The target is ABRACL, a small eukaryotic protein of the Costars family. The sequence used here may be only one domain of it.

Target: MNVEHEVSLLIDEIRRLGSKNADGKTSVKFGVLFNDDQCANLFEALVGTLKAAKRKKVITFDGELLLQGVHDNVDVVLLQD

The binder is an antibody Fv, made of a heavy chain (H:) and a light chain (L:), each numbered sequentially from its first residue.

Starting Fv, heavy chain then light chain: VH: QVQLVQSGAEVKKPGSSVKVSCKASGGAIELLVISWVRQAPGQGLEWMGWIFPIFEMINYAQKFQGRVIITADESSNTAYMELNSLKSEDTAVYYCAKGKDFDVAEEHLRFLVYFDIWGQGTMVTVSS VL: DIVLTQTPLSLPVSLGDQASISCRSSQSLVYNEGNNALHWYLQKPGQSPKLLIYKASNRYSGVPDRFSGSGSGTDFTLKISRVEAEDLGVYFCSQTLGANAITFGAGTKLELK

Predicted starting complex, target first:
């Protein structure tokens, strides 16, 4: 499995768990992703997949590293049109 | 599922170095946390360090700081552990192991990594 | 470093016995409410260690329900309700509370009487 495939899986999970924000983009709290059983099975290290997706400008979130218990309420936002 | 396959057994002289490889399949090495753990004959397990390549993060156990170098090569999907200035007490089986997800204590940055997939081990014998 | 003390170091059993293995930590392993950074591995002869229990009480995928983990803080227990031949080997507890100081217990050898 490669990084592109993991990012594509992440997009699907954000759409499944998220909802539209005020800007009309799909958004989900980091804590929701982290605590989801399906995400836990799909991703070896969710924060790594999130960083890869952010580098590719597929998603955005504030900060460099998302940690459970610290950043649970940080929004992870899909950037696609 | 991720699998980890390690390089073959090595016999080394004191003062030399060894570099053990750990090839991943079923996952991209840069998105994995890879730890190195050794086990001397008849002894328990001893953690040496880990690498998380996407974050360019490497941590070494204090005992091995300055003697161990852990790296990852994304093009070959392989992690490496190099141990320098070998002594007879470095005779051991060396394992690579994949960590699973991070957890954090509320007030502290911690990486909670338990090792769900292990390589088959590489015997390194250091003898004069 | 956080020291993990396992007892007993050797546990002779007959097949079908209940087995209980203790792991005591020199420091609390609580990292958030209800979660402990304590894990259990089985190493069968000639094999790599394999994960059994993570975060004190969660069975890893494919681990039989005769294995259970319990405990919190500094005192942890692994129980096997009915020992089978494939359960023989060395059991290690491990803590991952500190990212730079992962440690293991000395091991408990589960063996036939």
């Amino acid at each position: 499995m490669n990084v592109e495939h993991e990012v594509s899986l992440l997009i699907d999970e954000i759409r499944r768990l998220g909802s539209k924000n005020a800007d009309g983009k799909t958004s989900v709290k980091f804590g929701v992703l982290f605590n989801d059983d399906q995400c836990a099975n799909l991703f070896e290290a969710l924060v790594g997949t999130l960083k890869a997706a952010k580098r590719k400008k597929v998603i955005t979130f504030d900060g460099e590293l998302l940690l459970q218990g610290v950043h649970d309420n940080v929004d992870v936002v899909l950037l696609q049109d | 599922q991720v699998q980890l396959v390690q390089s073959g057994a090595e016999v080394k002289k004191p003062g030399s170095s060894v570099k053990v490889s750990c090839k991943a399949s079923g996952g991209a090495i840069e998105l994995l946390v890879i730890s190195w753990v050794r086990q001397a004959p008849g002894q328990g397990l001893e953690w040496m360090g880990w690498i998380f390549p996407i974050f360019e993060m490497i941590n070494y156990a204090q005992k091995f700081q300055g003697r161990v170098i852990i790296t990852a090569d994304e093009s070959s999907n392989t992690a490496y552990m190099e141990l320098n200035s070998l002594k007879s007490e470095d005779t051991a089986v060396y394992y690579c192991a994949k960590g699973k997800d991070f957890d954090v204590a509320e007030e502290h940055l911690r990486f909670l990594v338990y090792f769900d997939i292990w390589g088959q081990g590489t015997m390194v014998t250091v003898s004069s | 470093d956080i020291v993990l003390t396992q007892t007993p170091l050797s546990l002779p059993v007959s097949l079908g016995d209940q087995a209980s293995i203790s792991c005591r930590s020199s420091q609390s392993l609580v990292y958030n409410e209800g979660n402990n950074a304590l894990h259990w591995y089985l190493q069968k002869p000639g094999q790599s260690p394999k994960l059994l229990i993570y975060k004190a009480s969660n069975r890893y995928s494919g681990v039989p329900d005769r294995f259970s983990g319990s405990g919190s803080g500094t005192d942890f227990t692994l129980k096997i309700s009915r020992v089978e031949a494939e359960d023989l080997g060395v059991y290690f507890c491990s803590q991952t509370l500190g990212a730079n100081a992962i440690t293991f217990g000395a091991g408990t050898k589960l063996e036939l009487k």

The site combines helix and loop surfaces. Its helices offer nonpolar residues such as Val3, Phe34 and Val47, with the charged residues Glu6, Lys51 and Arg55 among them. Its loops contribute Glu44, Ala45, Leu65, Leu67 and Gln68. A binder therefore meets greasy patches, polar groups and charges of both signs.

No binding experiment backs the labels below: structures and outcomes alike were computed, not measured. Each candidate was compared with the incumbent, the best design so far. At the outset the incumbent was the starting Fv, whose predicted placement on the target was too uncertain for its contacts to be read.

## Candidate 1: H:L31D

This swap put an acid in place of a nonpolar leucine in CDR-H1, and it was predicted to be harmful. The incumbent stayed. Neither version had a dependable placement, so no contact could account for the result. One possible reason is that a charged side chain suited this position less well than a greasy one.

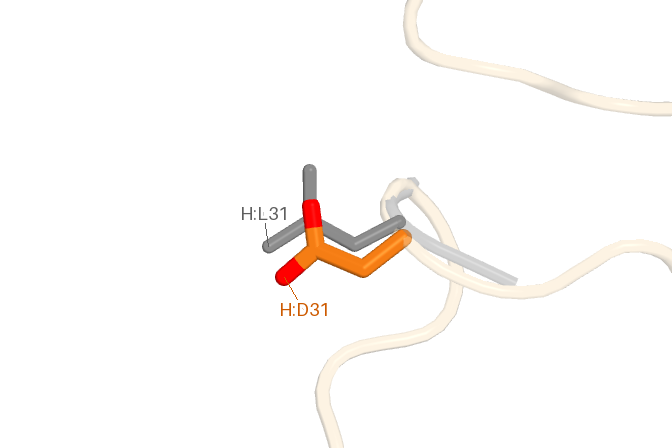
H:L31D, with the old binder laid onto the new pose: old side chain gray, new one orange, and no target residue close enough to be drawn. Here and below, any dashes link polar atoms that lie close in one sampled model; the text counts only contacts that most of the models share.

## Candidate 2: H:G27A

Also in CDR-H1, H:Gly27 became alanine, a gain of a single methyl group. The swap was predicted to destabilize the complex, and the incumbent was kept. With no reliable contacts before or after, the cause remained open.

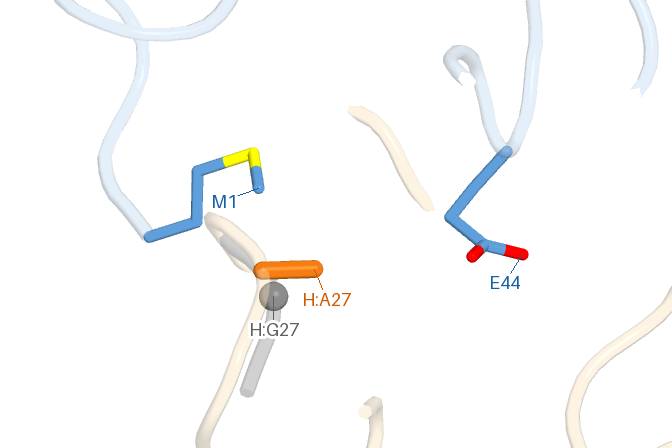
H:G27A, shown with target residues Met1 and Glu44.

## Candidate 3: H:K100R

In CDR-H3, one positively charged side chain replaced another. This swap was predicted to be harmless, neither improving nor weakening the design, so the incumbent did not change. The contacts could not be read in either version, but the retained charge may explain why so little happened.

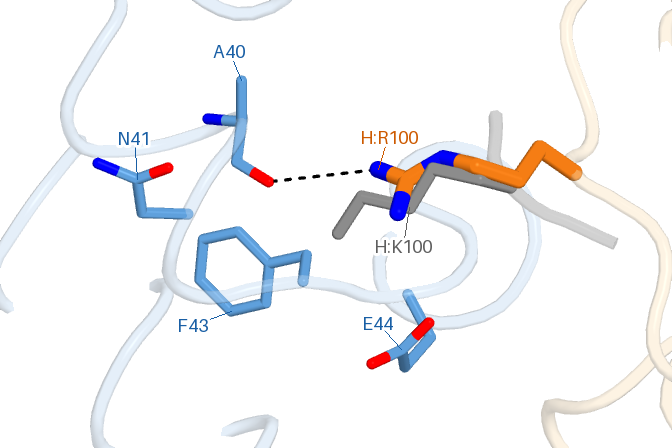
H:K100R, shown with target residues Ala40, Asn41, Phe43 and Glu44.

## Candidate 4: H:L32K

Here a CDR-H1 leucine gave way to lysine, long and positively charged. The prediction was harmful, and the incumbent held its place. Once more there was no trustworthy interface to compare, so the contacts left the result unexplained.

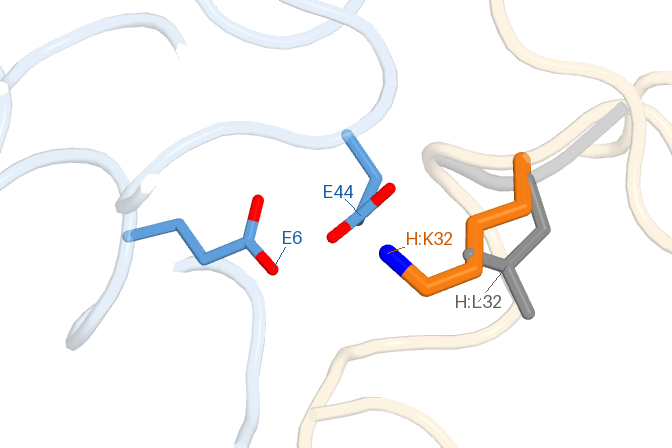
H:L32K, shown with target residues Glu6 and Glu44.

## Candidate 5: H:D101L

An acid in CDR-H3 was replaced by leucine, and the swap was predicted to stabilize the complex. It became the new incumbent. H:Asp101 had no readable contacts. H:Leu101 was modelled with its side chain against target Ala45 and its backbone hydrogen-bonded to the backbone of target Glu44. The likely benefit was a nonpolar side chain meeting a nonpolar neighbor.

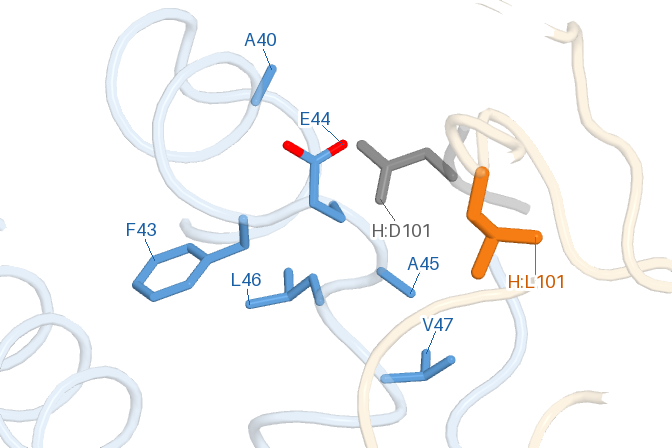
H:D101L, shown with target residues Ala40, Phe43, Glu44, Ala45, Leu46 and Val47.

## Candidate 6: L:N32L

This swap moved to CDR-L1 in the light chain, exchanging a polar asparagine for leucine. It was predicted to be harmless, with no real gain or loss, and the incumbent remained. L:Asn32 had made no lasting contact with the target, and L:Leu32 only grazed target Gln68. A greasy side chain probably had little to gain beside a polar glutamine.

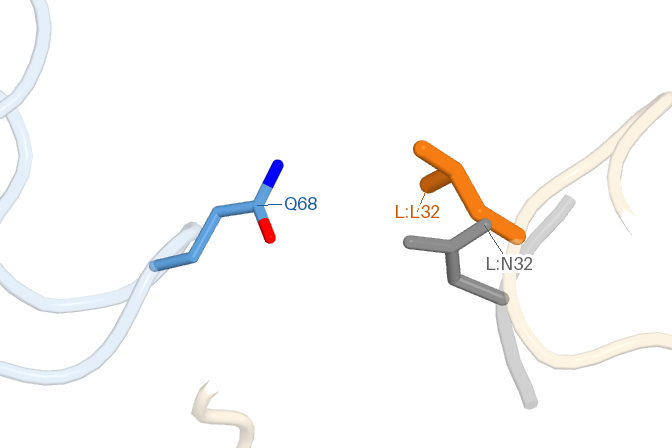
L:N32L, shown with target residue Gln68.

## Candidate 7: L:Y31R

Next door in CDR-L1, tyrosine became arginine. The swap was predicted to be helpful and was carried forward. Its direct contacts were modest: L:Tyr31 had none that lasted, and L:Arg31 came only marginally close to target Gln68. Elsewhere, H:Phe52 gained packing against target Gly48. These changes did not fully explain the improvement, though arginine's polar, charged end was a plausible match for glutamine.

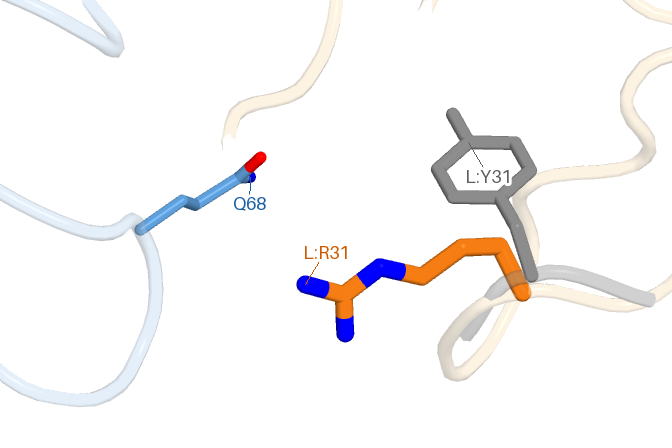
L:Y31R, shown with target residue Gln68.

## Candidate 8: H:F55T

In CDR-H2, a large aromatic side chain was cut down to threonine. This was predicted to be harmful, so the incumbent stood. H:Phe55 had packed against target Val47, Gly48, Lys51 and Leu65, whereas H:Thr55 kept only slight contact with Lys51 and Leu65. The lost nonpolar surface probably mattered most.

Other contacts shifted too. H:Glu30 exchanged a salt bridge with target Arg55 for packing on Val3, H:Val104 lost its packing on Leu65, and H:Leu109 gained packing on Leu67.

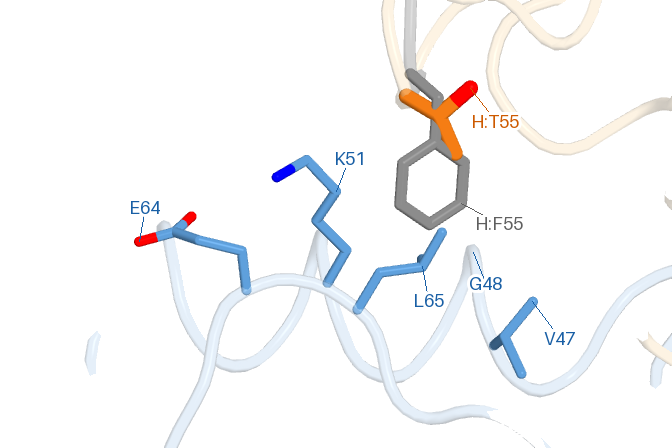
H:F55T, shown with target residues Val47, Gly48, Lys51, Glu64 and Leu65.

## Candidate 9: H:L31N

CDR-H1 position 31 was tried again, now with polar asparagine. The swap was predicted to destabilize the complex severely, and the incumbent was retained. This time the old contacts were visible: H:Leu31 had rested against target Val3 and the side chain of Glu6. With asparagine, no dependable placement was left. Asparagine probably could not replace leucine's nonpolar contact.

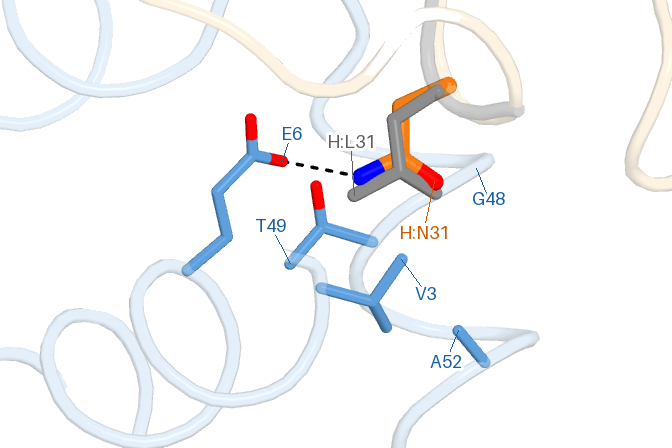
H:L31N, shown with target residues Val3, Glu6, Gly48, Thr49 and Ala52.

## Candidate 10: H:V104T

In CDR-H3, valine was exchanged for threonine, similar in size but carrying a hydroxyl. The swap was predicted to be harmless, and the incumbent did not change. H:Val104 had packed on target Val47 and Leu65, with a backbone-to-backbone hydrogen bond to Gln68. H:Thr104 packed on Leu67 instead, and its side chain hydrogen-bonded to the backbone of Gln68. One set of contacts seems to have made up for the other.

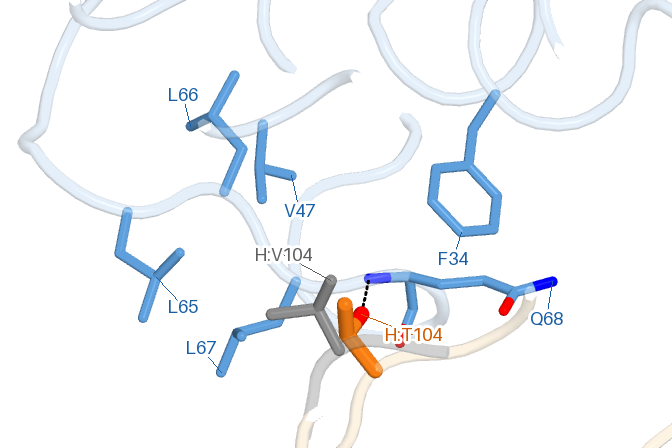
H:V104T, shown with target residues Phe34, Val47, Leu65, Leu66, Leu67 and Gln68.

## Candidate 11: H:D116N

Late in CDR-H3, aspartate became asparagine, nearly the same size but uncharged. The swap was predicted to stabilize the complex and was adopted as the incumbent. H:Asp116 had sat near target Glu44, negative beside negative. H:Asn116 formed a hydrogen bond with that same glutamate. Relief of charge repulsion, with a polar contact in its place, is the likely reason.

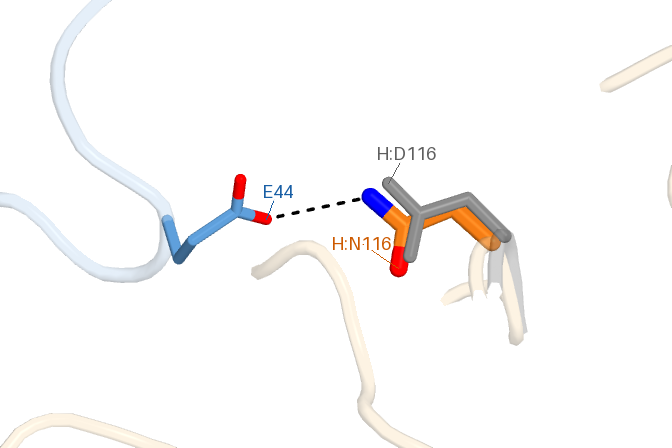
H:D116N, shown with target residue Glu44.

## Candidate 12: H:D103G

Another CDR-H3 aspartate was replaced, this time by glycine, which has no side chain beyond hydrogen. The swap was predicted to be helpful, and the incumbent changed accordingly. Direct contact was slight both before, at target Gln68, and after, at Phe34 and Gln68.

The larger changes were in neighboring residues. H:Phe52 gained packing on Val47, H:Met57 on Leu65 and H:Val104 on Phe34, while H:Ala28 lost its contact with Asn2. Removing a charged side chain may have let nearby nonpolar groups settle closer.

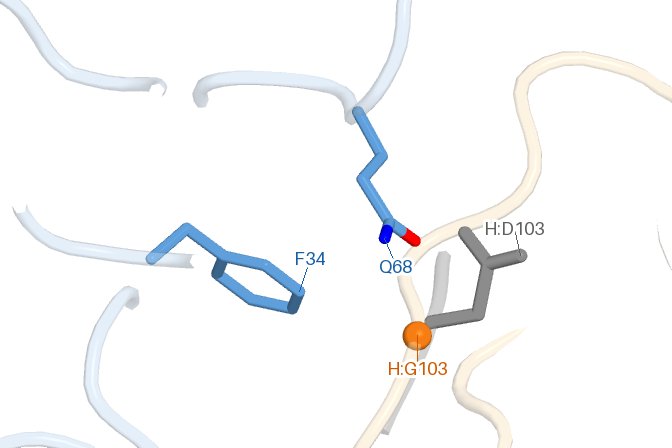
H:D103G, shown with target residues Phe34 and Gln68.

## Candidate 13: H:L31G

CDR-H1 position 31 was changed once more, from leucine to glycine. The swap was predicted to be strongly harmful, leaving the incumbent in place. H:Leu31 had again packed on target Val3 and Glu6, and the glycine version had no placement that could be trusted. Like asparagine, glycine lacks a sizeable nonpolar side chain, which is probably what this position needs.

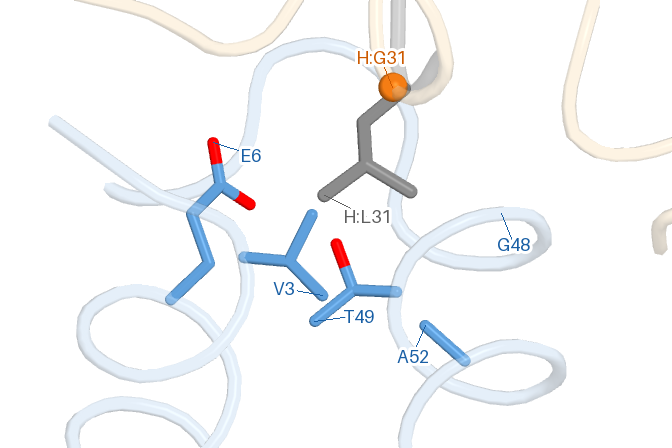
H:L31G, with the variant laid onto the earlier design's pose, shown with target residues Val3, Glu6, Gly48, Thr49 and Ala52.

## Candidate 14: H:L109P with L:E33D

Two swaps came together: leucine to proline in CDR-H3, and glutamate to the shorter aspartate in CDR-L1. The pair was predicted to be helpful and became the incumbent. H:Leu109 had packed on target Leu65, but H:Pro109 made no lasting contact. L:Glu33 had only skimmed Gln68, while L:Asp33 hydrogen-bonded to it.

Elsewhere, H:Lys100 gained a salt bridge with Glu44, H:Arg110 packed on Leu65, and H:Glu30 packed on Val3. In exchange, H:Glu30 lost its salt bridge with Arg55, and H:Met57 its packing on Leu65. The swaps were never tested apart, so neither can claim the gain.

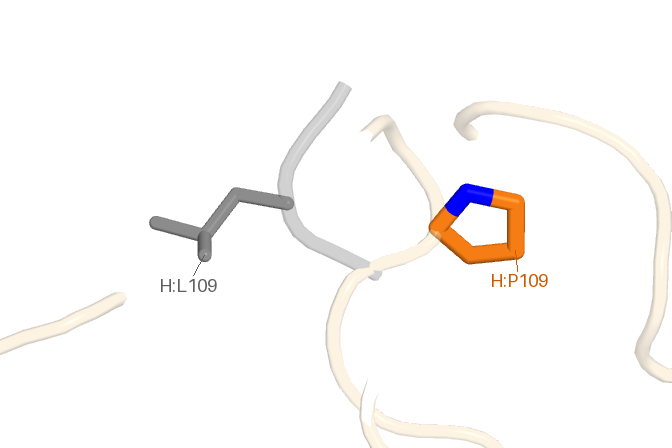
H:L109P, with the old binder laid onto the new pose and no target residue close enough to be drawn.

## Candidate 15: H:G103M

CDR-H3 position 103 went from glycine to methionine, long and nonpolar. The swap was predicted to be severely destabilizing, and the incumbent remained. H:Met103 did gain packing on target Leu67, where H:Gly103 had only lightly approached Phe34 and Gln68. However, H:Phe52 lost its packing on Val47 and Gly48, and H:Lys100 lost a side-chain hydrogen bond to the backbone of Asn41. The added bulk probably disturbed more than it contributed.

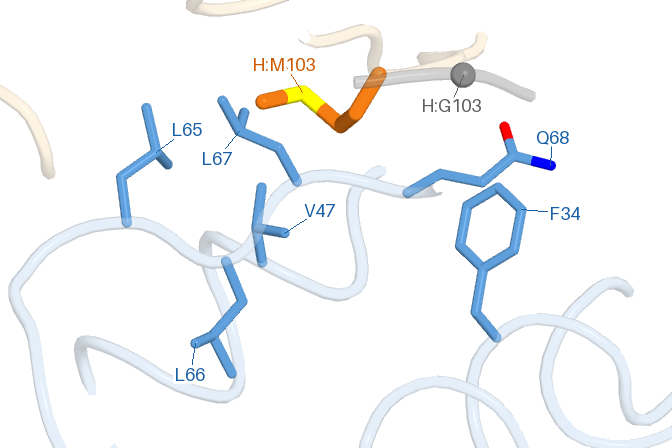
H:G103M, shown with target residues Phe34, Val47, Leu65, Leu66, Leu67 and Gln68.

## Candidate 16: H:F111L

In CDR-H3, aromatic phenylalanine was swapped for the smaller leucine. This was predicted to be harmful, and the incumbent was not replaced. H:Phe111 had packed on target Leu65, a contact H:Leu111 failed to keep.

H:Phe55, H:Met57 and H:Pro109 gained packing on Glu64, Leu65 and Leu65 respectively. Against that, H:Lys100 lost its salt bridge with Glu44, H:Phe55 its packing on Gly48, and H:Val104 its packing on Phe34. Leucine was probably too small to do the aromatic ring's work.

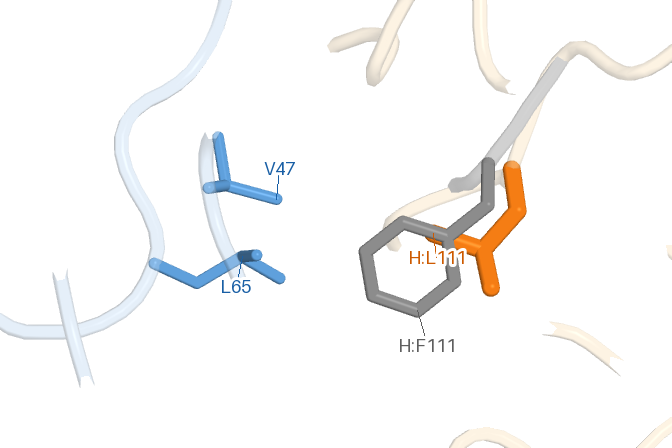
H:F111L, shown with target residues Val47 and Leu65.

## The final design

The overall best was the design carrying H:D101L, L:Y31R, H:D116N, H:D103G, H:L109P and L:E33D. It was predicted to be far better than the starting Fv, with a confidently modelled interface.

Final Fv, heavy chain then light chain: VH: QVQLVQSGAEVKKPGSSVKVSCKASGGAIELLVISWVRQAPGQGLEWMGWIFPIFEMINYAQKFQGRVIITADESSNTAYMELNSLKSEDTAVYYCAKGKLFGVAEEHPRFLVYFNIWGQGTMVTVSS VL: DIVLTQTPLSLPVSLGDQASISCRSSQSLVRNDGNNALHWYLQKPGQSPKLLIYKASNRYSGVPDRFSGSGSGTDFTLKISRVEAEDLGVYFCSQTLGANAITFGAGTKLELK

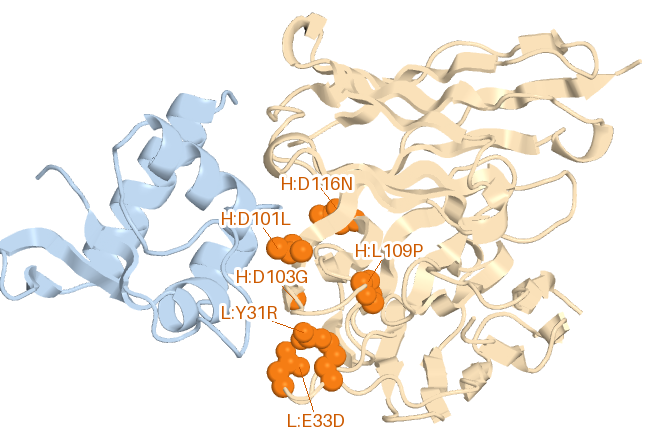
The whole final complex, with the target pale blue, the binder pale orange, and the side chains that differ from the start as orange spheres.

## What this target wants from a binder

The predictions favored a nonpolar core. At H:31, leucine against target Val3 and Glu6 was preferred to aspartate, asparagine and glycine. H:Phe55 and H:Phe111 supplied aromatic bulk around Leu65, and smaller replacements were disfavored. Leucine suited H:101, beside Ala45. At H:104, valine and threonine served about equally well.

Around target Glu44, the predictions favored positive or neutral polar groups. In the final model H:Lys98 and H:Lys100 formed salt bridges with it, and H:Asn116 a hydrogen bond. Arginine at H:100 looked equivalent to lysine, though that was tested before the interface could be read. Positive charge was not welcome everywhere: lysine at H:32 was disfavored, even though H:Leu32 packed on Glu44 in the final model.

Near target Gln68, the light chain did best with polar side chains. L:Arg31 and L:Asp33 both hydrogen-bonded to it in the final model, although the value of L:Asp33 was never separated from that of H:Pro109.

The main things to avoid are an acid facing Glu44 at H:116, polar or missing side chains at H:31, and bulk at H:103, where glycine outperformed both aspartate and methionine. H:Gly27 is also best left alone, for reasons the models did not reveal.